Designing a minibinder for a DUF3887 protein

The target is a DUF3887 domain-containing protein from Bacillaceae.

Target sequence: MKKYIIMMIITGLLILTGCNSNGGEEQEANGMNGTEENVNGEIEDDNGIDHEQAVAIAEEYISHLSQGDFEIAYDFFNEVMKAEIEVSELGDIWETLESQVGTYIDQDFNSTQEVENYKVVLINGLFDGADVVFTVTIDTNYEIAGFFVQ

Starting binder sequence: SEEEEKKGIIKLLKLNAIFAPLIVELVRAQKEAGKKPLFEEEIRKNFIKGFKQNIRMLKDLLENFNLSEEERKAVIKYIKTFEEAVKELESE

A model of the two together, with the target as the first chain:
């Protein structure tokens, strides 16, 4: 078991970089990142998911997990997520994460990507033994369609 | 206890295995649309490294722990899922 703790820490550190600017510059995109000629009728990137709302949902979800409010966090899931993961499993996953990387300290927005009918939100998780990256996928109903940690 | 930690690790890796295919499908959809890669190269490399780590952990569980029949089948399924995700992400 001790070797798993070490391996998890190494994986988390490799993903951590808040210096990843993937989302910042691309958020200004008028379609093709600004002054793209002939963008009218060619841009279908607007999937109707508001950036600030999606990020807020993802951040609130992680915050609830960090406080041990697993029933509340679970209510953020869409039906597909609820069919795959039970609330008790979600709690066990969080407790296992903390046993591997230490106690939660804070979180920091990393980036978002918009694709199909989803917004993929990456959030850095700062734990006292290592950092991780949460990947939270938000659907058009502002529910969580996918979640994993590396 | 050691048994609880084993079960917790399997559940954590189950989470990743259930949702890795969704991320892979979105990466594929972005490529097919002719758009910029969904993730920057460094992020993609980190996903690949993380999935390879998940495979190593699962193989170690198979080798060093007494898994129930149900646990063994799940672990083998998760390994295949991560191997497929690595293959797709490496082919970019």

All structures and binding effects described here are computed predictions, not laboratory measurements.

Q: What happens when the starting binder takes L to N at position 12, E to D at position 40 and I to A at position 43?

A: The candidate is a far poorer predicted binder and is dropped. In the binder's second helix, I43 rests against target L122, a contact the short alanine loses. Positions 12 and 40 make little or no contact either way. The binder shifts, and its N16 loses a hydrogen bond to the backbone of target V149. Reduced nonpolar packing is a plausible cause, but no substitution is isolated.

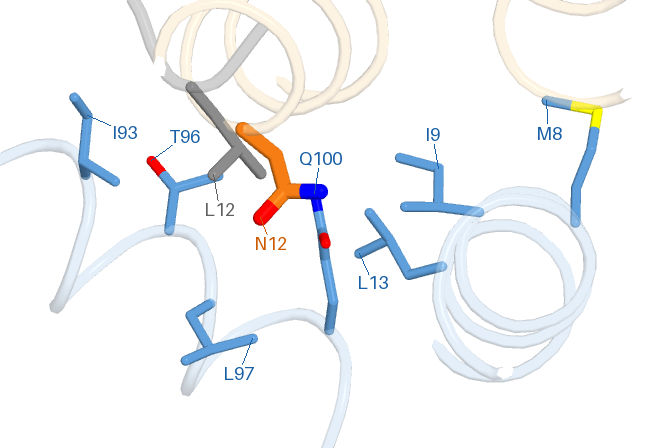
L to N at position 12, with the old side chain gray, the new one orange, and target residues including M8, I93 and T96 blue. The close-ups each come from a single predicted structure, whose polar contacts are dashed; the description keeps to bonds found in a majority of the models.

Q: What does K to A at position 11 do?

A: It gives a poorer predicted binder, so the starting design remains the current lead. K11, in the binder's first helix, forms a salt bridge with target D92. Alanine has no charge and only grazes target I93, and the binder changes position. Losing the charge pair probably accounts for the decline.

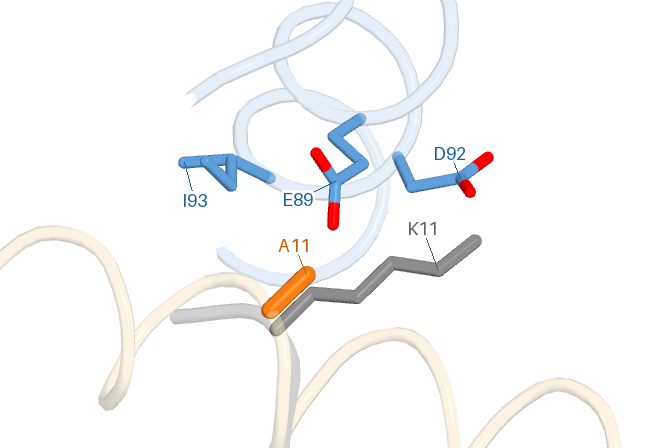
K to A at position 11, with target E89, D92 and I93.

Q: How about L to F at position 22, E to S at position 40 and A to L at position 74?

A: This is a much poorer predicted binder than the current lead. Binder F22 meets target Y118 and T137 just as leucine does, loop residue S40 only brushes target Q113, and position 74, in the third helix, makes no lasting contact. These local contacts explain little, though the binder shifts and its F19 leaves target M81 and F147.

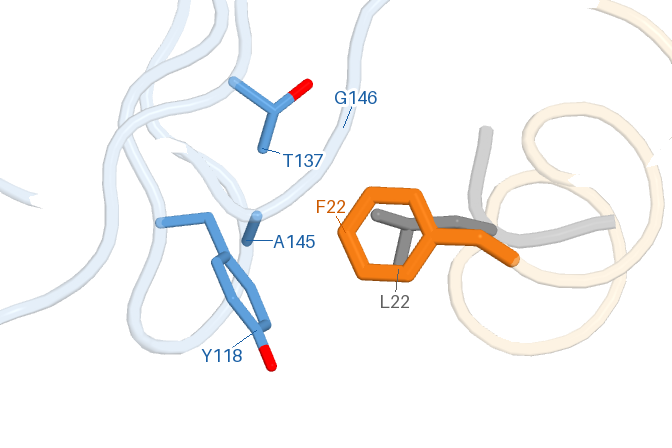
L to F at position 22, with target Y118, T137, A145 and G146.

Q: What comes of G to L at position 8, K to L at position 36 and N to K at position 46?

A: A far poorer predicted binder results, and nothing is kept. Binder L8 gains packing against target T96, while position 36 stays unengaged. Position 46 trades target I15 for L122 and a backbone hydrogen bond to Q150. The binder also moves, its L15 leaving target F148 and its F19 leaving target M81 and G146. New contacts alone do not guarantee a better prediction.

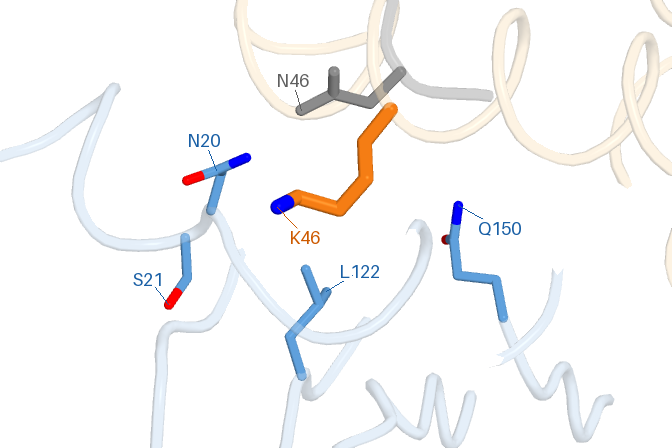
N to K at position 46, with the old binder laid onto the new pose beside target L122 and Q150.

Q: What is the effect of L to Y at position 38?

A: The candidate is a better predicted binder and becomes the current lead. In the loop after the binder's first helix, leucine lies against target Q113 and V115, whereas Y38 uses its backbone to hydrogen-bond to Q113. The binder resettles, bringing its K11 and L12 against target I93 while giving up some other packing. Since the new bond does not involve the ring, the benefit may come from how the loop and helix are seated.

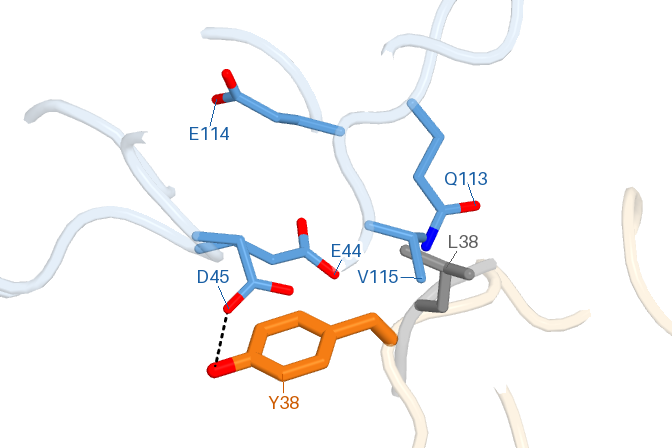
L to Y at position 38, with the old binder overlaid on the new pose near target Q113 and V115.

Q: How does that lead respond to Q to Y at position 30, F to H at position 39 and F to I at position 65?

A: It becomes a much poorer predicted binder, so the substitutions are discarded. Binder Q30 hydrogen-bonds to target E116, binder F39 covers target Q113 and V115, and binder F65 touches target M1. The replacements keep none of these contacts. The binder also shifts its E25 close to target E116, where the negative charges may repel. Any of these changes could contribute.

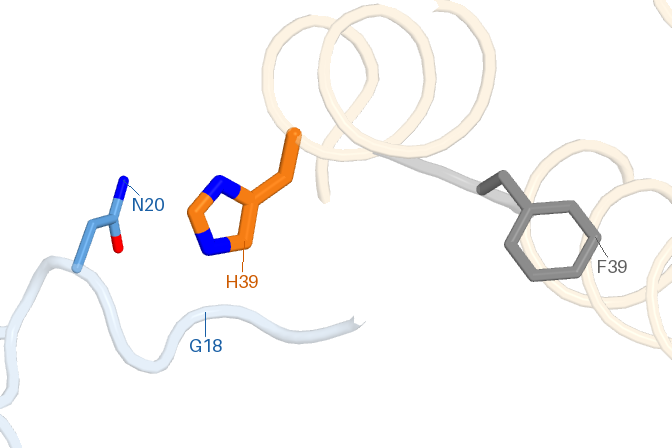
F to H at position 39, with the old binder superimposed on the new pose near target G18 and N20.

Q: What about K to V at position 14, L to V at position 22 and N to Y at position 64?

A: This candidate is a far poorer predicted binder, with no reliable placement on the target. In the current lead, K14 pairs with target E89, lies against I85 and hydrogen-bonds to the backbone of E84. Binder L22 sits against target Y118 and T137, while binder N64 has no stable partner. Valine lacks lysine's charge and leucine's reach, and is less suited to a helix, but the cause remains uncertain.

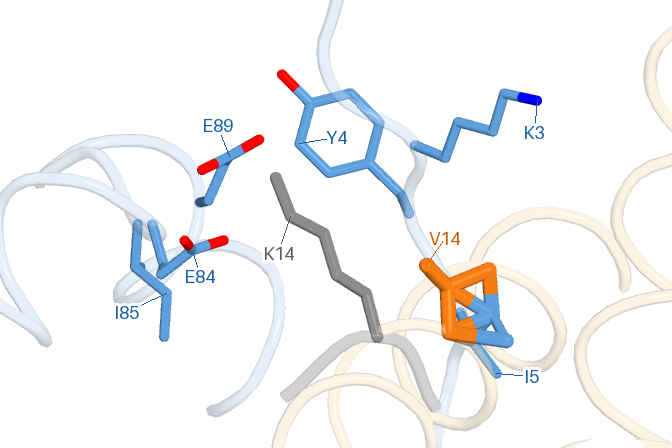
K to V at position 14, with target residues including E84, I85 and E89.

Q: What follows from L to W at position 22, L to N at position 26 and F to K at position 47?

A: The result is again a far poorer predicted binder, and its bound arrangement is too uncertain to read. In the current lead, L22 and L26 share target Y118, and F47 lies against target T135 and F148. Putting extra bulk, a polar amide and a charge at these packing positions plausibly disrupts the fit, though their effects cannot be separated.

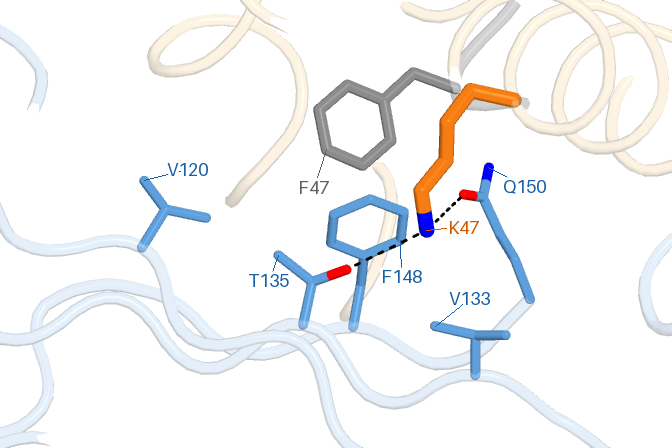
F to K at position 47, with target V120, T135 and F148.

Q: With Y38 in the binder, what does K to A at position 11 do?

A: It makes a much poorer predicted binder, and lysine stays. Alanine preserves the packing against target I93 but loses the salt bridge to D92, and several contacts elsewhere disappear. This substitution alone has now lowered predicted binding in two backgrounds, which suggests that the positive charge matters.

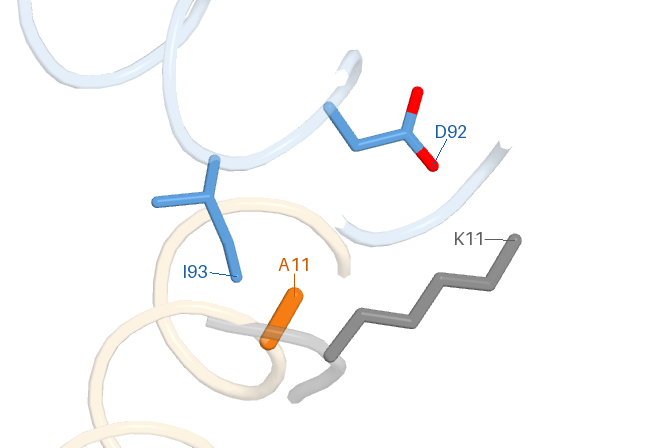
K to A at position 11, with target D92 and I93.

Q: How do I to L at position 9, P to G at position 21 and N to S at position 46 fare?

A: They yield a better predicted binder, and all three join Y38 in the current lead. Binder S46 keeps a backbone hydrogen bond to target Q150, adds one through its hydroxyl, and rests against target L13 instead of L16. Position 9 gives up its packing against target T96 and Q100. Position 21 has no regular target contact, though removing proline might ease strain in the first helix. The serine bond is an appealing explanation, but it is not tested alone.

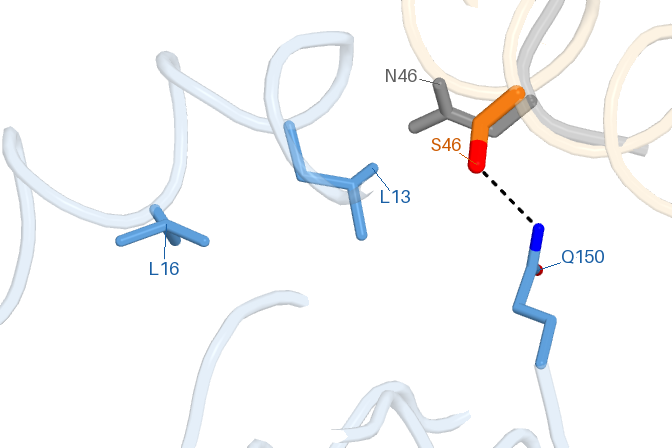
N to S at position 46, with target L13, L16 and Q150.

Q: What if the current lead takes L to E at position 26, F to V at position 39 and S to N at position 46?

A: It is a poorer predicted binder, and the candidate is set aside. Binder E26 still meets target V115 and Y118 but leaves E116, perhaps through charge repulsion. The smaller V39 loses target V115 and scarcely reaches Q113. Binder N46 retains only the backbone bond to target Q150. A new salt bridge from binder K35 to target E116 apparently does not compensate.

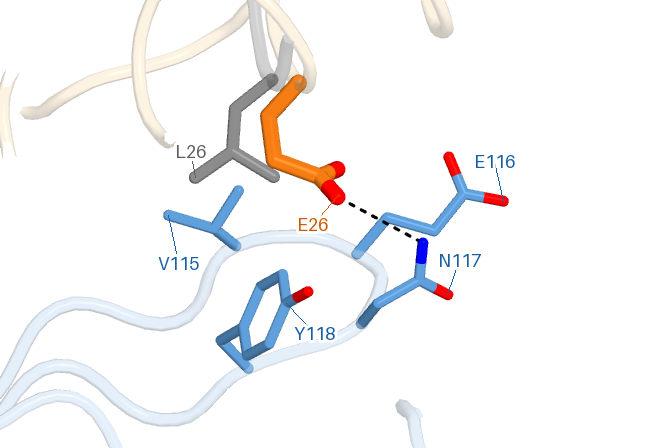
L to E at position 26, with target V115, E116 and Y118.

Q: What is the result of E to Q at position 42?

A: The candidate is a comparable predicted binder, so the current lead stands. Binder E42, in the second helix, only grazes target L13, and glutamine finds no steady partner. The charge seems dispensable here, as does the lost contact between binder Q53 and target M8.

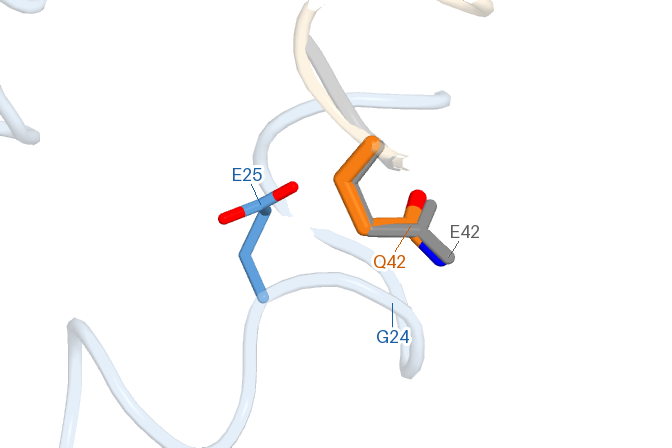
E to Q at position 42, with the old binder laid onto the new pose near target G24 and E25.

Q: And E to S at position 5?

A: This is neither a better nor a poorer predicted binder, and it is not kept. Early in the binder's first helix, E5 has only marginal contact with target K2, so serine probably removes little. Binder D60 stops packing against target Y4 without evident cost.

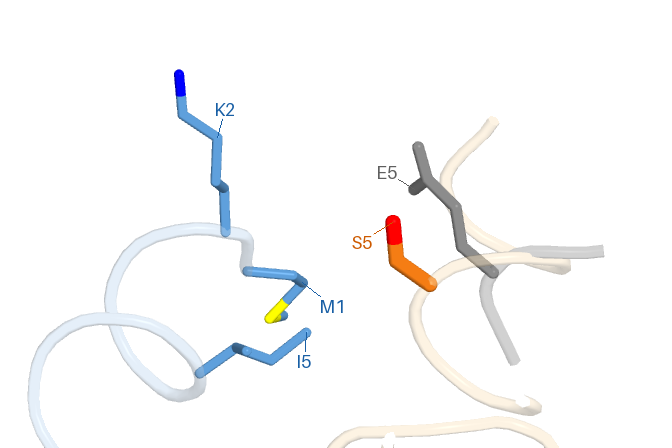
E to S at position 5, with target M1, K2 and I5.

Q: What does Y to F at position 38 change?

A: It leaves an about equally good predicted binder, and tyrosine is retained. Both residues hydrogen-bond through their backbone to target Q113, which would explain why the tyrosine hydroxyl is not needed.

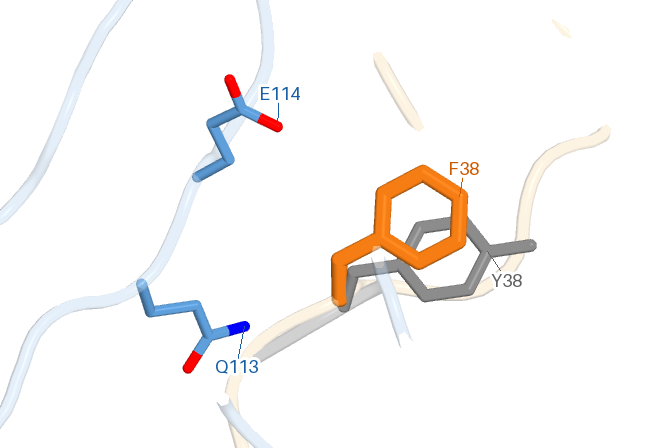
Y to F at position 38, with the old binder overlaid on the new pose beside target Q113 and E114.

Q: What about L to F at position 12, A to V at position 29 and D to W at position 60?

A: Together they give a similar predicted binder, and the current lead is unchanged. Binder F12 keeps target V149 and swaps I93 for L97, while binder V29 stays against target E116. Binder W60 still touches target Y4 but loses aspartate's hydrogen bond. The larger side chains appear tolerated without net benefit, even with binder K35 now pairing with target E116.

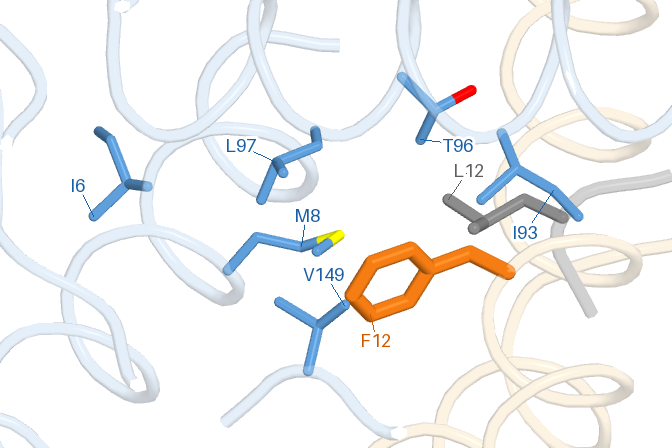
L to F at position 12, with target I93, L97 and V149.

Q: How does E to I at position 42 compare?

A: It is much the same as a predicted binder and is not adopted. A faint contact with target L13 becomes a faint one with L14. As with glutamine, the side chain seems too peripheral for its chemistry to matter.

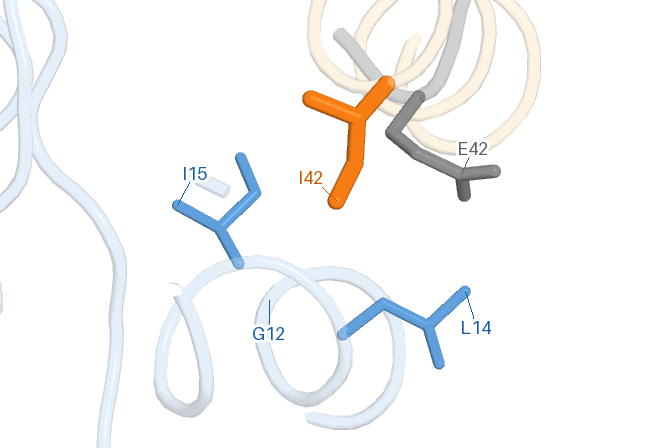
E to I at position 42, with target G12, L14 and I15.

Q: What happens with E to M at position 5, Y to L at position 38 and F to Y at position 65?

A: The candidate is a roughly equivalent predicted binder, so the current lead remains. Binder M5 only skims the target, and Y65 exchanges packing against target Y4 for hydrogen bonds to the backbone of K2 and K3. Binder L38 keeps the backbone bond to target Q113 and also touches V115. An aromatic ring at position 38 therefore seems unnecessary in this background, although the accompanying substitutions could mask a cost.

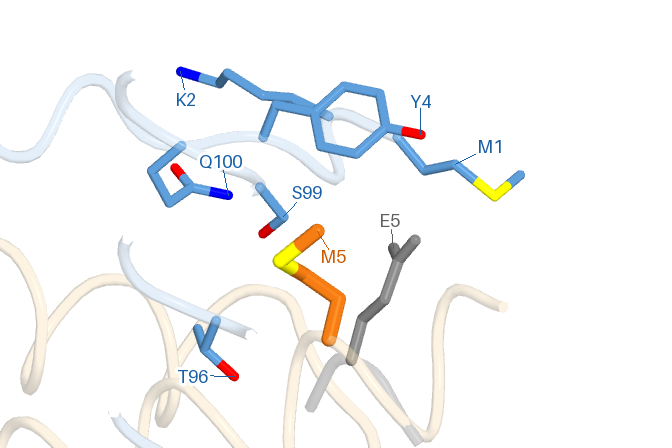
E to M at position 5, with target Y4, T96, S99 and Q100.

Q: Which design is best overall?

A: It carries I to L at position 9, P to G at position 21, L to Y at position 38 and N to S at position 46. It is a far better predicted binder than the start, and its interface is modelled with confidence.

Final binder sequence: SEEEEKKGLIKLLKLNAIFAGLIVELVRAQKEAGKKPYFEEEIRKSFIKGFKQNIRMLKDLLENFNLSEEERKAVIKYIKTFEEAVKELESE

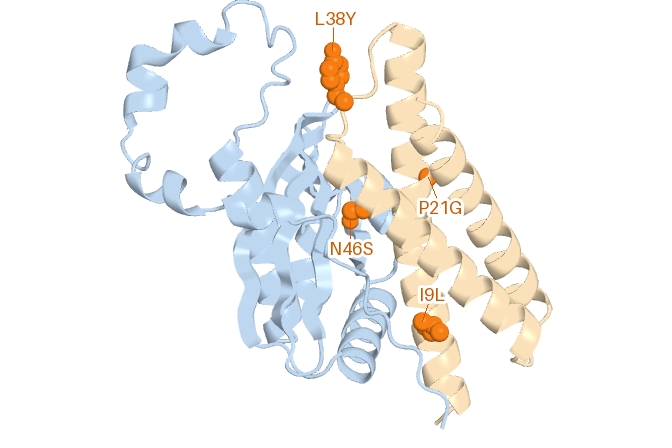
The whole final complex, with the target pale blue, the binder pale orange and side chains that differ from the start as orange spheres.

Q: What does this target want from a binder?

A: The predictions favor a first helix that combines positive charge with nonpolar packing. The clearest case is binder K11, opposite target D92, and binder K14 similarly pairs with target E89. Binder L12, L15, I18 and F19 cover a surface including target I85, I93, F147 and F148, while binder N16 bonds to the backbone of target V149. Leucines at positions 22 and 26 meet target Y118.

Beyond that helix, the favored design bonds its loop backbone at positions 38 and 40 to target Q113, with binder F39 packed alongside. It places I43 against target L122, F47 and F51 against target F148, and a small hydrogen-bonding serine at position 46 beside target Q150.

The predictions argue against removing the lysine charges, shrinking positions 39 or 43, resizing position 22, or making positions 26 or 47 polar, though of these only position 11 is tested alone. The substitutions tried at peripheral positions 5 and 42 offer no predicted gain.